Designing a minibinder against D-ribose pyranase

How do you get a small protein to hold on to a surface where greasy, polar and charged groups sit side by side? Covering hydrocarbon releases water and is usually favorable, but every polar group covered along with it loses water too, and needs something in return. That was the problem posed by a patch of helices and loops on our target, bacterial D-ribose pyranase.

Here is the target sequence: MLKNIHPLIGPELLSALARMGHGDTLAVVDNNYPAYAAGVPVVRLDGVDVVTAVDAILTLLPIDDFEPEPVARMGVVGDPDAVPPVAREVGDVVERVEGRQVRVRVVERFDFYAEARRASVVVATGETRAYGCFLLTKGVIRL

And here is the 63-residue starting binder: MRKERVKRLSREELEKLSKEELIELYKEVEEEEIELVASGEATNEDISYYYMVPYFYYMYVLN

Modelled complex:
Amino acid sequence: MLKNIHPLIGPELLSALARMGHGDTLAVVDNNYPAYAAGVPVVRLDGVDVVTAVDAILTLLPIDDFEPEPVARMGVVGDPDAVPPVAREVGDVVERVEGRQVRVRVVERFDFYAEARRASVVVATGETRAYGCFLLTKGVIRL
Amino acid sequence: MRKERVKRLSREELEKLSKEELIELYKEVEEEEIELVASGEATNEDISYYYMVPYFYYMYVLN
Repeated sequence: MLKNIHPLIGPELLSALARMGHGDTLAVVDNNYPAYAAGVPVVRLDGVDVVTAVDAILTLLPIDDFEPEPVARMGVVGDPDAVPPVAREVGDVVERVEGRQVRVRVVERFDFYAEARRASVVVATGETRAYGCFLLTKGVIRL
Repeated sequence: MRKERVKRLSREELEKLSKEELIELYKEVEEEEIELVASGEATNEDISYYYMVPYFYYMYVLN
């Protein structure tokens, strides 16, 4: 344990976050997502839902404000306009932590897989709700 | 009465499918996913299959 670091941010996640630069992305995904197939480092938070994981990550990771849609979510197959409860909850956490409106783009399932291959890290959570998959774009540090 | 489900294959069985067989399975599974998610009838086991089969399609057909 370190002072001033969220308890869920273990050494592997802390290292992954520290290596990210402005514009790099982090994927946070549910328990059914094929995390290891993306071919990038995977950090597991097995007992944690995705909303709790995002809340912890955002204690250290700023969300980009240069990109118009710095957060992406996986779209519901057959109904891209649907906003599942998990997506609403993640969006609310992002806006609360950032203190501003943050646009979330909808990414079709196969496009999401492709984008996740370019992420710096995949955080695999224990989220059981479908479509609990997000990409977060790191912003600039402003002190 | 339970709605009839598309064939459930193991990971090992999926790996043995031809590309043509996998394409047909993917189409059937995606149609089932759309219907049963919309109706609220999809179980956790159904949802797990709806991730697995499209992922095999993505890896072995599209890539």

Every structure and binding effect here was predicted by a model, and none was measured in an experiment. Each variant was made from the best design up to that point, which I'll call the template, and was compared with it. At the outset, the model could not place the binder on the target with any confidence.

1. We begin with Tyr26Leu, in the binder's second helix. With the starting pose uncertain, the tyrosine had no contacts we could trust. The variant's predicted affinity for the target was roughly maintained, and the template stayed as it was. The leucine only grazed the target's Phe110, perhaps too lightly to matter.

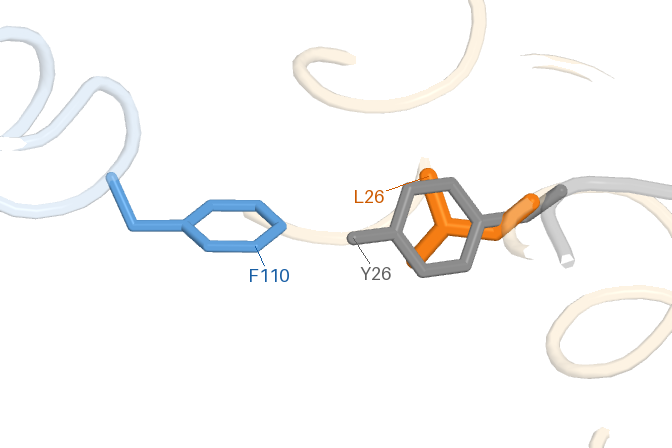
Tyr26Leu is shown with target Phe110, with the old side chain in gray, the new one in orange and the target in blue. Dashes in these pictures mark polar contacts in a single prediction; some don't hold up in repeat predictions, and the text doesn't count them.

2. Tyr50Arg put a positive charge in the binder's third helix, replacing a ring whose partners were unknown. When assessed, this binder was predicted to perform much like the template, and the tyrosine was retained. The pose remained unsettled, so the contacts offered no explanation.

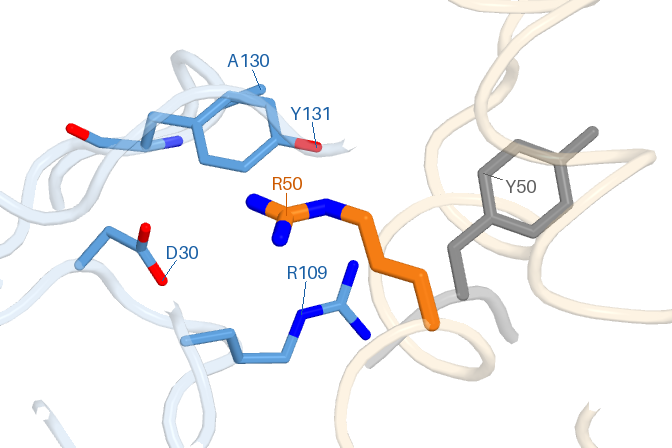
Tyr50Arg is shown with target Asp30, Arg109, Ala130 and Tyr131.

3. Glu30Ala cut an acidic side chain in the second helix, again without an assignable partner, down to a methyl group. According to the prediction, the variant bound about as well as the template, and it was not carried forward. Alanine generally suits a helix, but no reliable binding mode came of it.

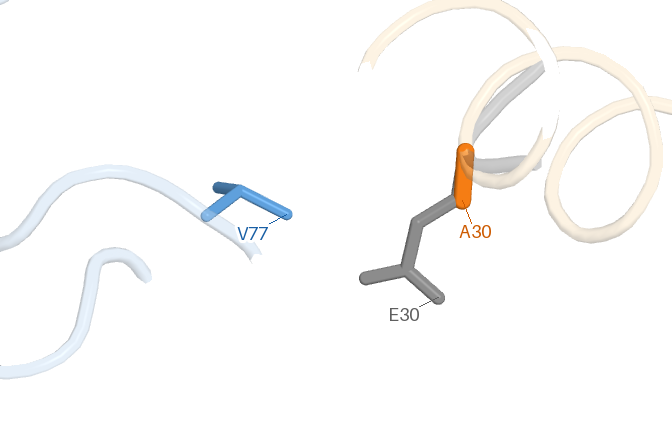
Glu30Ala is shown with target Val77.

4. Next came two mutations in the third helix, Ile47Asn and Tyr51Thr. Neither original residue could be located against the target. With both in place, the binder was predicted to underperform the template, and the pair was dropped. There was still no dependable pose. Losing nonpolar surface may have hurt, but we cannot assign the loss to either mutation.

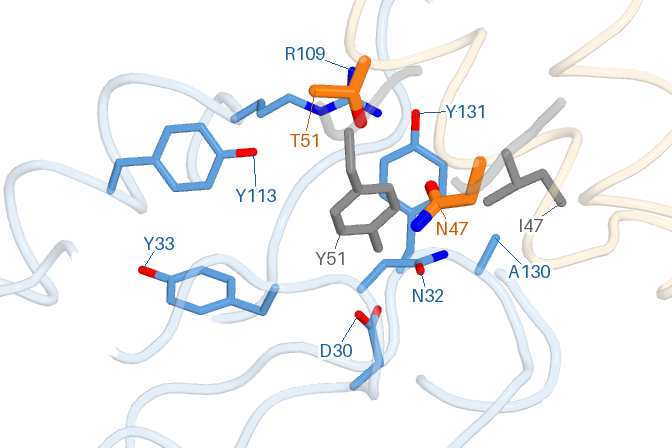
Ile47Asn and Tyr51Thr are shown with target residues including Asp30, Asn32, Tyr33, Ala130 and Tyr131.

5. Ser48Thr and Leu62Phe enlarged two side chains of the third helix, both with undetermined contacts. The variant's computed affinity decreased, so neither was kept. The model again failed to settle on a placement, leaving open whether the branched threonine, the aromatic ring or both were responsible.

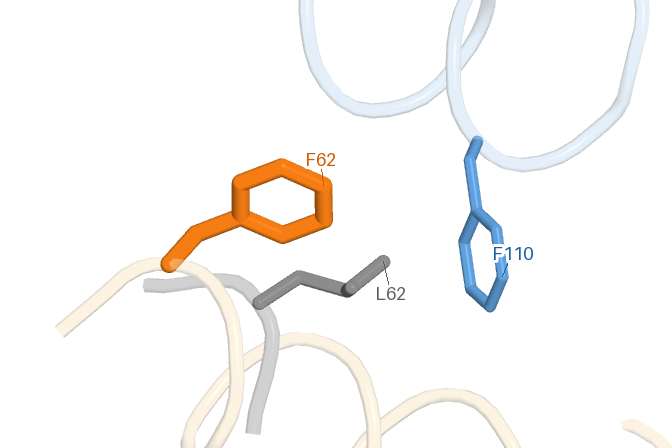
Leu62Phe is shown with target Phe110.

6. Ile47Ala returned to binder position 47 alone, where the isoleucine's partners were still unknown. On assessment, the binder was expected to perform about like the template, which stayed unchanged. No clear pose emerged. The isoleucine's bulk apparently added little in this background.

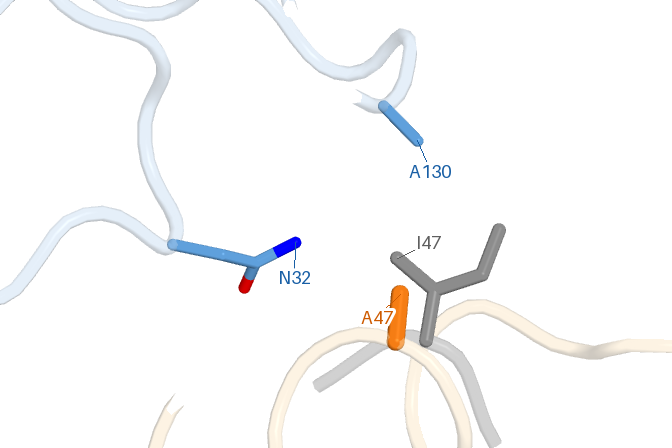
Ile47Ala is shown with target Asn32 and Ala130.

7. Glu33Phe exchanged a carboxylate in the second helix for an aromatic ring. What the glutamate touched could not be said. According to the prediction, the variant bound worse than the template, and it was set aside. Its placement was uncertain too, so all we can infer is that extra hydrophobic surface was not automatically useful.

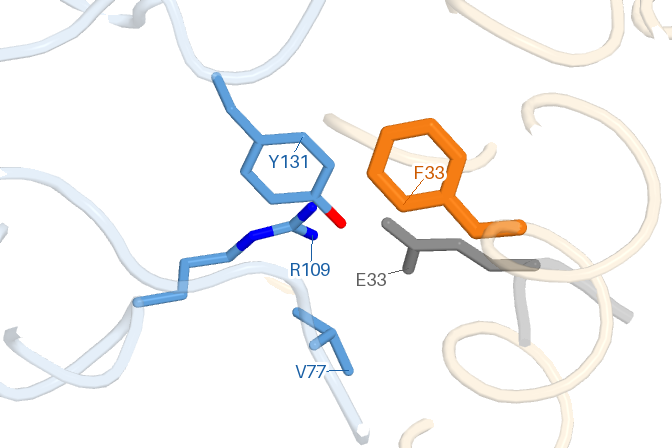
Glu33Phe is shown with target Val77, Arg109 and Tyr131.

8. Pro54Ile replaced a proline within the third helix, another residue without established contacts. With isoleucine in place, the binder underperformed the template in the model, and the proline stayed. You might have expected a gain, since proline lacks the amide hydrogen that helices use for hydrogen bonding. Without a trustworthy pose, the loss went unexplained.

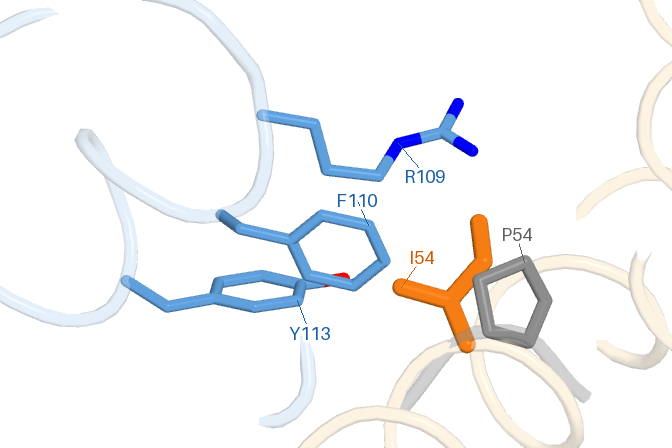
Pro54Ile is shown with target Arg109, Phe110 and Tyr113.

9. Val37Trp put a large indole in the second helix, where the valine had no identifiable partner. The variant's predicted affinity increased, and it became the template. Now there was an interface to look at: the tryptophan lay against the target's Val76, Pro84, Ala130 and Tyr131. Its broad ring probably bridged these loop residues as a short valine could not, giving the binder an anchor.

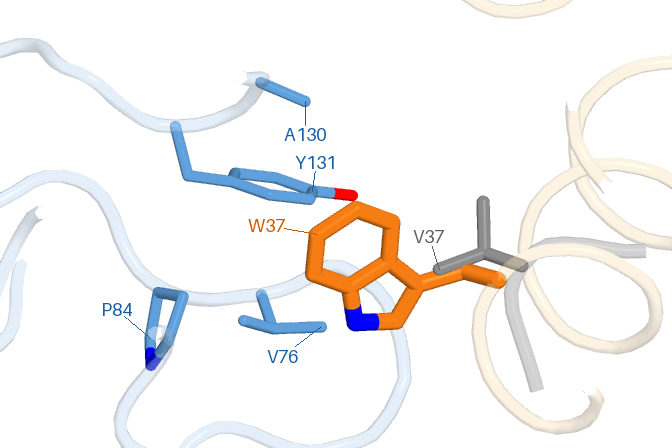
Val37Trp is shown with target Val76, Pro84, Ala130 and Tyr131.

10. Ile34Val removed one carbon from a second-helix side chain that rested on the target's Val77 and Gly78. When assessed, the binder was predicted to perform much like the new template, so isoleucine was retained. Valine still met Val77 but no longer reached Gly78, suggesting that the glycine contact was worth little.

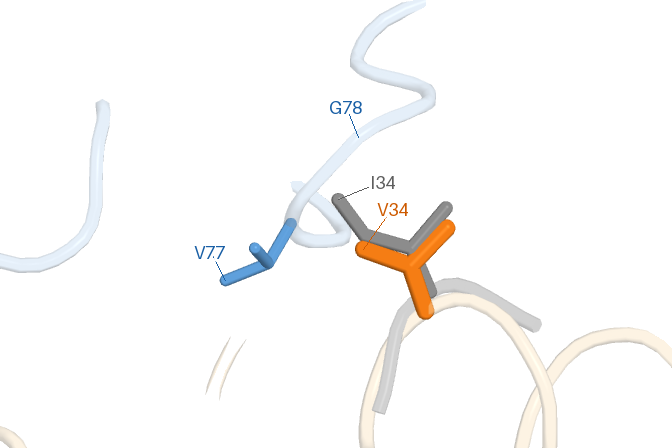
Ile34Val is shown with target Val77 and Gly78.

11. Glu33Val revisited binder position 33. In this template, the glutamate leaned on the target's Val77, formed a salt bridge with its Arg109 and hydrogen-bonded to its Tyr131. According to the prediction, the variant bound far worse than the template, and it was discarded. The model could no longer place the binder reliably. Valine can make neither polar interaction, so these likely helped fix the orientation, a reading consistent with the earlier loss on introducing phenylalanine.

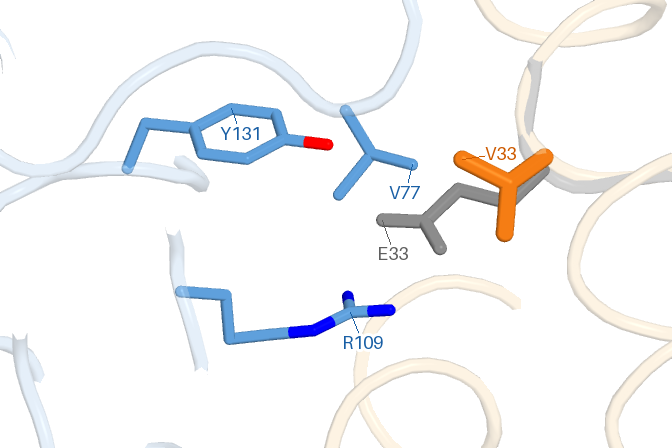
Glu33Val, laid onto the earlier design's pose, is shown with target Val77, Arg109 and Tyr131.

12. Tyr58Arg replaced a third-helix ring that sat against the target's Phe110 and Tyr113. With arginine in place, the binder was predicted to underperform the template by a wide margin, and tyrosine stayed. Here, too, the defined pose was lost. A flexible, charged side chain was presumably a poor substitute for a ring on this aromatic patch.

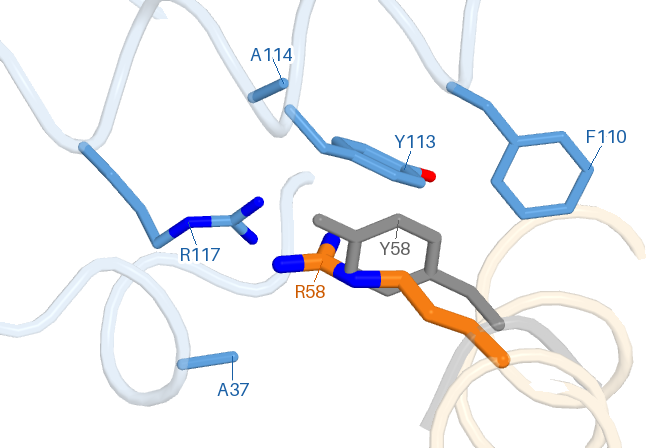
Tyr58Arg is shown with target Ala37, Phe110, Tyr113, Ala114 and Arg117.

13. Tyr55Phe took the hydroxyl off a third-helix ring that contacted the target's Pro34, Ala37 and Tyr113. The variant's modelled affinity increased, and the mutation joined Val37Trp in the template. Phenylalanine touched the same residues, so the contacts alone did not explain the gain. One possibility is that the hydroxyl had been giving up water in a largely nonpolar spot without a hydrogen bond in return.

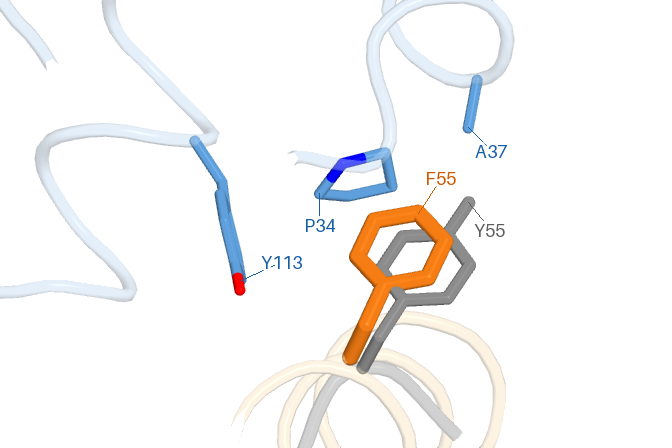
Tyr55Phe is shown with target Pro34, Ala37 and Tyr113.

14. Ser48Ala and Tyr51Ser came together in the third helix. The binder's Ser48 only brushed the target's Asn32, while Tyr51 lay against target Asp30, Asn32 and Tyr33 and hydrogen-bonded to Asp30 and the backbone of target Tyr131. On assessment, the binder was predicted to outperform the template, and both mutations were carried forward. Ala48 still just brushed Asn32, and Ser51 kept only the contact with Asn32. Elsewhere, the binder's Trp37 regained the contact with target Pro84 seen in variant 9. Removing bulk may have let the binder settle better despite the lost hydrogen bonds, though neither mutation was tested alone.

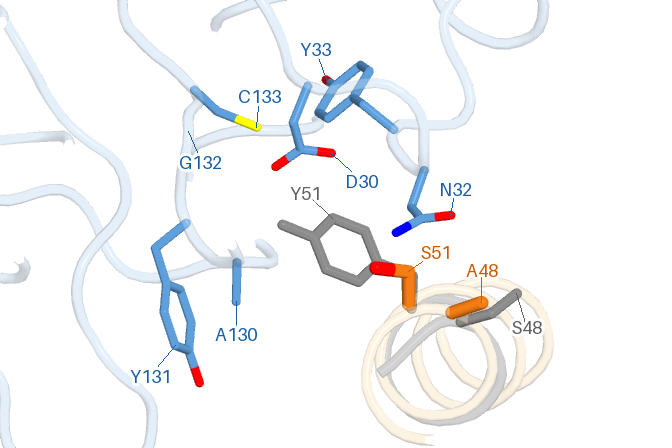
Ser48Ala and Tyr51Ser are shown with target residues including Asp30, Asn32, Tyr33 and Tyr131.

15. Pro54Phe returned to the binder's proline, which now nestled against the target's Arg109 and Phe110. According to the prediction, the variant bound far worse than the template, and it was not kept. Yet phenylalanine preserved both contacts and reached target Val77 as well. Since isoleucine had also lost ground here, the proline's compactness, or its effect on the shape of the helix, may have mattered more than added contact.

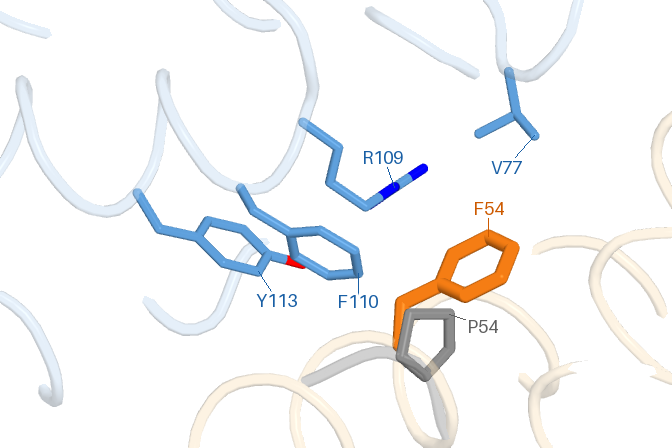
Pro54Phe is shown with target Val77, Arg109, Phe110 and Tyr113.

16. Glu30Arg reversed the charge of a second-helix residue lying against the target's Val77. With arginine in place, the binder was predicted to outperform the template, and it took over that role. Arginine also lay against Val77, with no new salt bridge to account for the gain. Alanine had made little difference here, albeit before there was a defined pose, so arginine's length or positive charge may have contributed something beyond removing the acid.

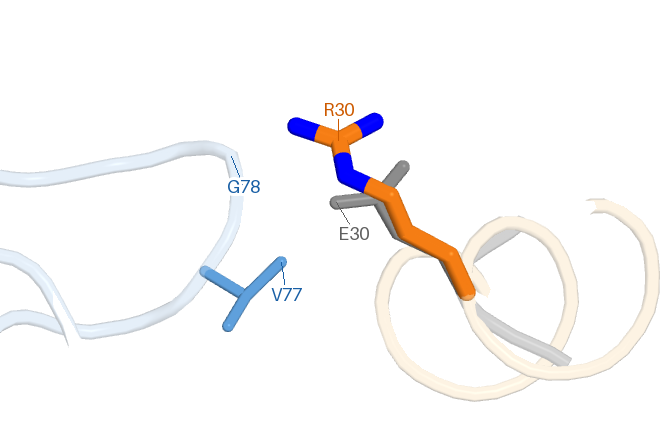
Glu30Arg is shown with target Val77 and Gly78.

17. Ser51Lys put a long, positive side chain where the binder's serine touched the target's Asn32. The variant's predicted affinity decreased sharply, and serine was retained. The lysine had kept that contact and even formed a salt bridge with target Asp30. Crowding, or the cost of stripping water from the charges, may have outweighed the ion pair. Size need not be the whole story, because the earlier pair containing a small threonine here had also fared worse.

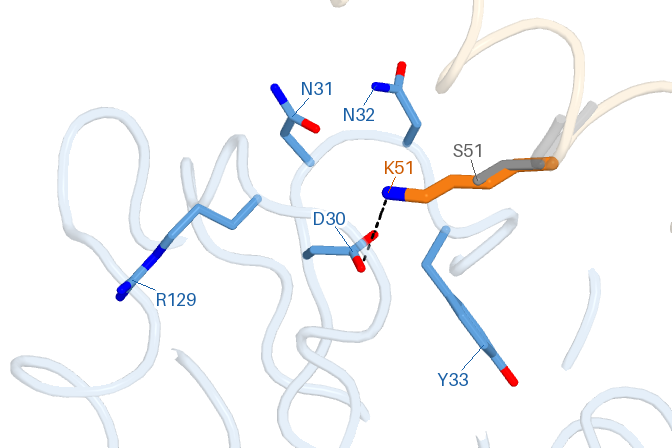
Ser51Lys is shown with target Asp30, Asn31, Asn32, Tyr33 and Arg129.

18. Leu62Tyr changed a residue near the end of the third helix that rested on the target's Phe110. When assessed, the binder was predicted to fall far short of the template, and leucine stayed. Tyrosine also met Phe110, so the contacts did not reveal the cause. A rigid ring may have fitted less well than leucine, which would agree with the loss for the pair containing Leu62Phe.

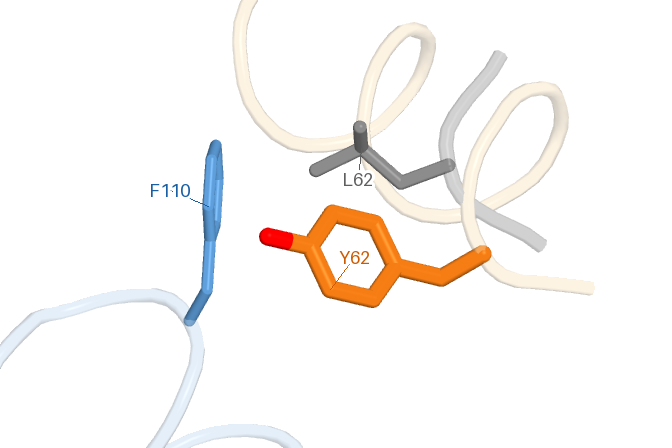
Leu62Tyr is shown with target Phe110.

So where did we end up? The best design was variant 16, carrying Glu30Arg, Val37Trp, Ser48Ala, Tyr51Ser and Tyr55Phe. It was predicted to bind far better than the starting design, and its interface was modelled with confidence.

Here is its sequence: MRKERVKRLSREELEKLSKEELIELYKEVREEEIELWASGEATNEDIAYYSMVPFFYYMYVLN

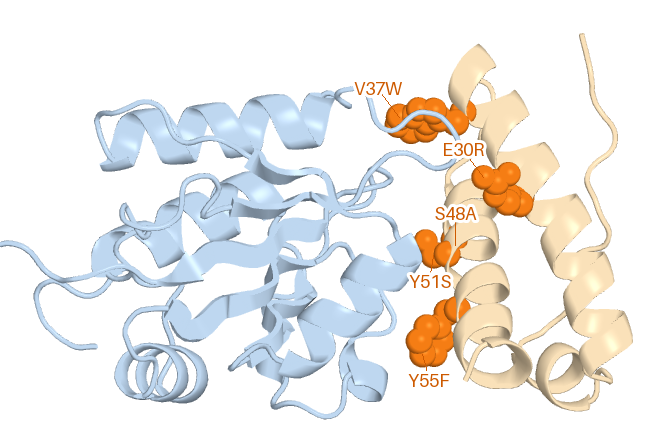
The whole final complex is shown with the target in pale blue, the binder in pale orange and the side chains that differ from the start as orange spheres.

What, then, did this target want from a binder? On the binder's second helix, the predictions favored a large aromatic at position 37, where tryptophan spanned the target's Val76, Pro84, Ala130 and Tyr131. They favored glutamate at binder position 33, paired with target Arg109 and Tyr131. Beside the target's Val77, arginine was preferred at binder position 30, while either isoleucine or valine served at 34.

On the third helix, the predictions favored nonpolar packing around the target's Phe110 and Tyr113, with proline at binder position 54, phenylalanine at 55, tyrosine at 58 and leucine at 62. The binder's Tyr57 also met Phe110, as did its Tyr26 from the second helix. Near the target's Asn32, the small pair of alanine at binder position 48 and serine at 51 was preferred. Binder Ile47 touched target Ala130, and binder Tyr50 made a backbone hydrogen bond to target Arg109, though neither was varied once the pose was defined.

The changes to avoid, by these predictions, were a hydrophobic residue at binder position 33, a bulkier replacement for the proline at 54, arginine at 58, lysine at 51 and tyrosine at 62. An extra contact, even a salt bridge, was no guarantee of improvement. The predictions favored a binder that anchored a broad ring on the target's loops, kept the glutamate's polar partners and covered the aromatic patch with side chains of fitting size.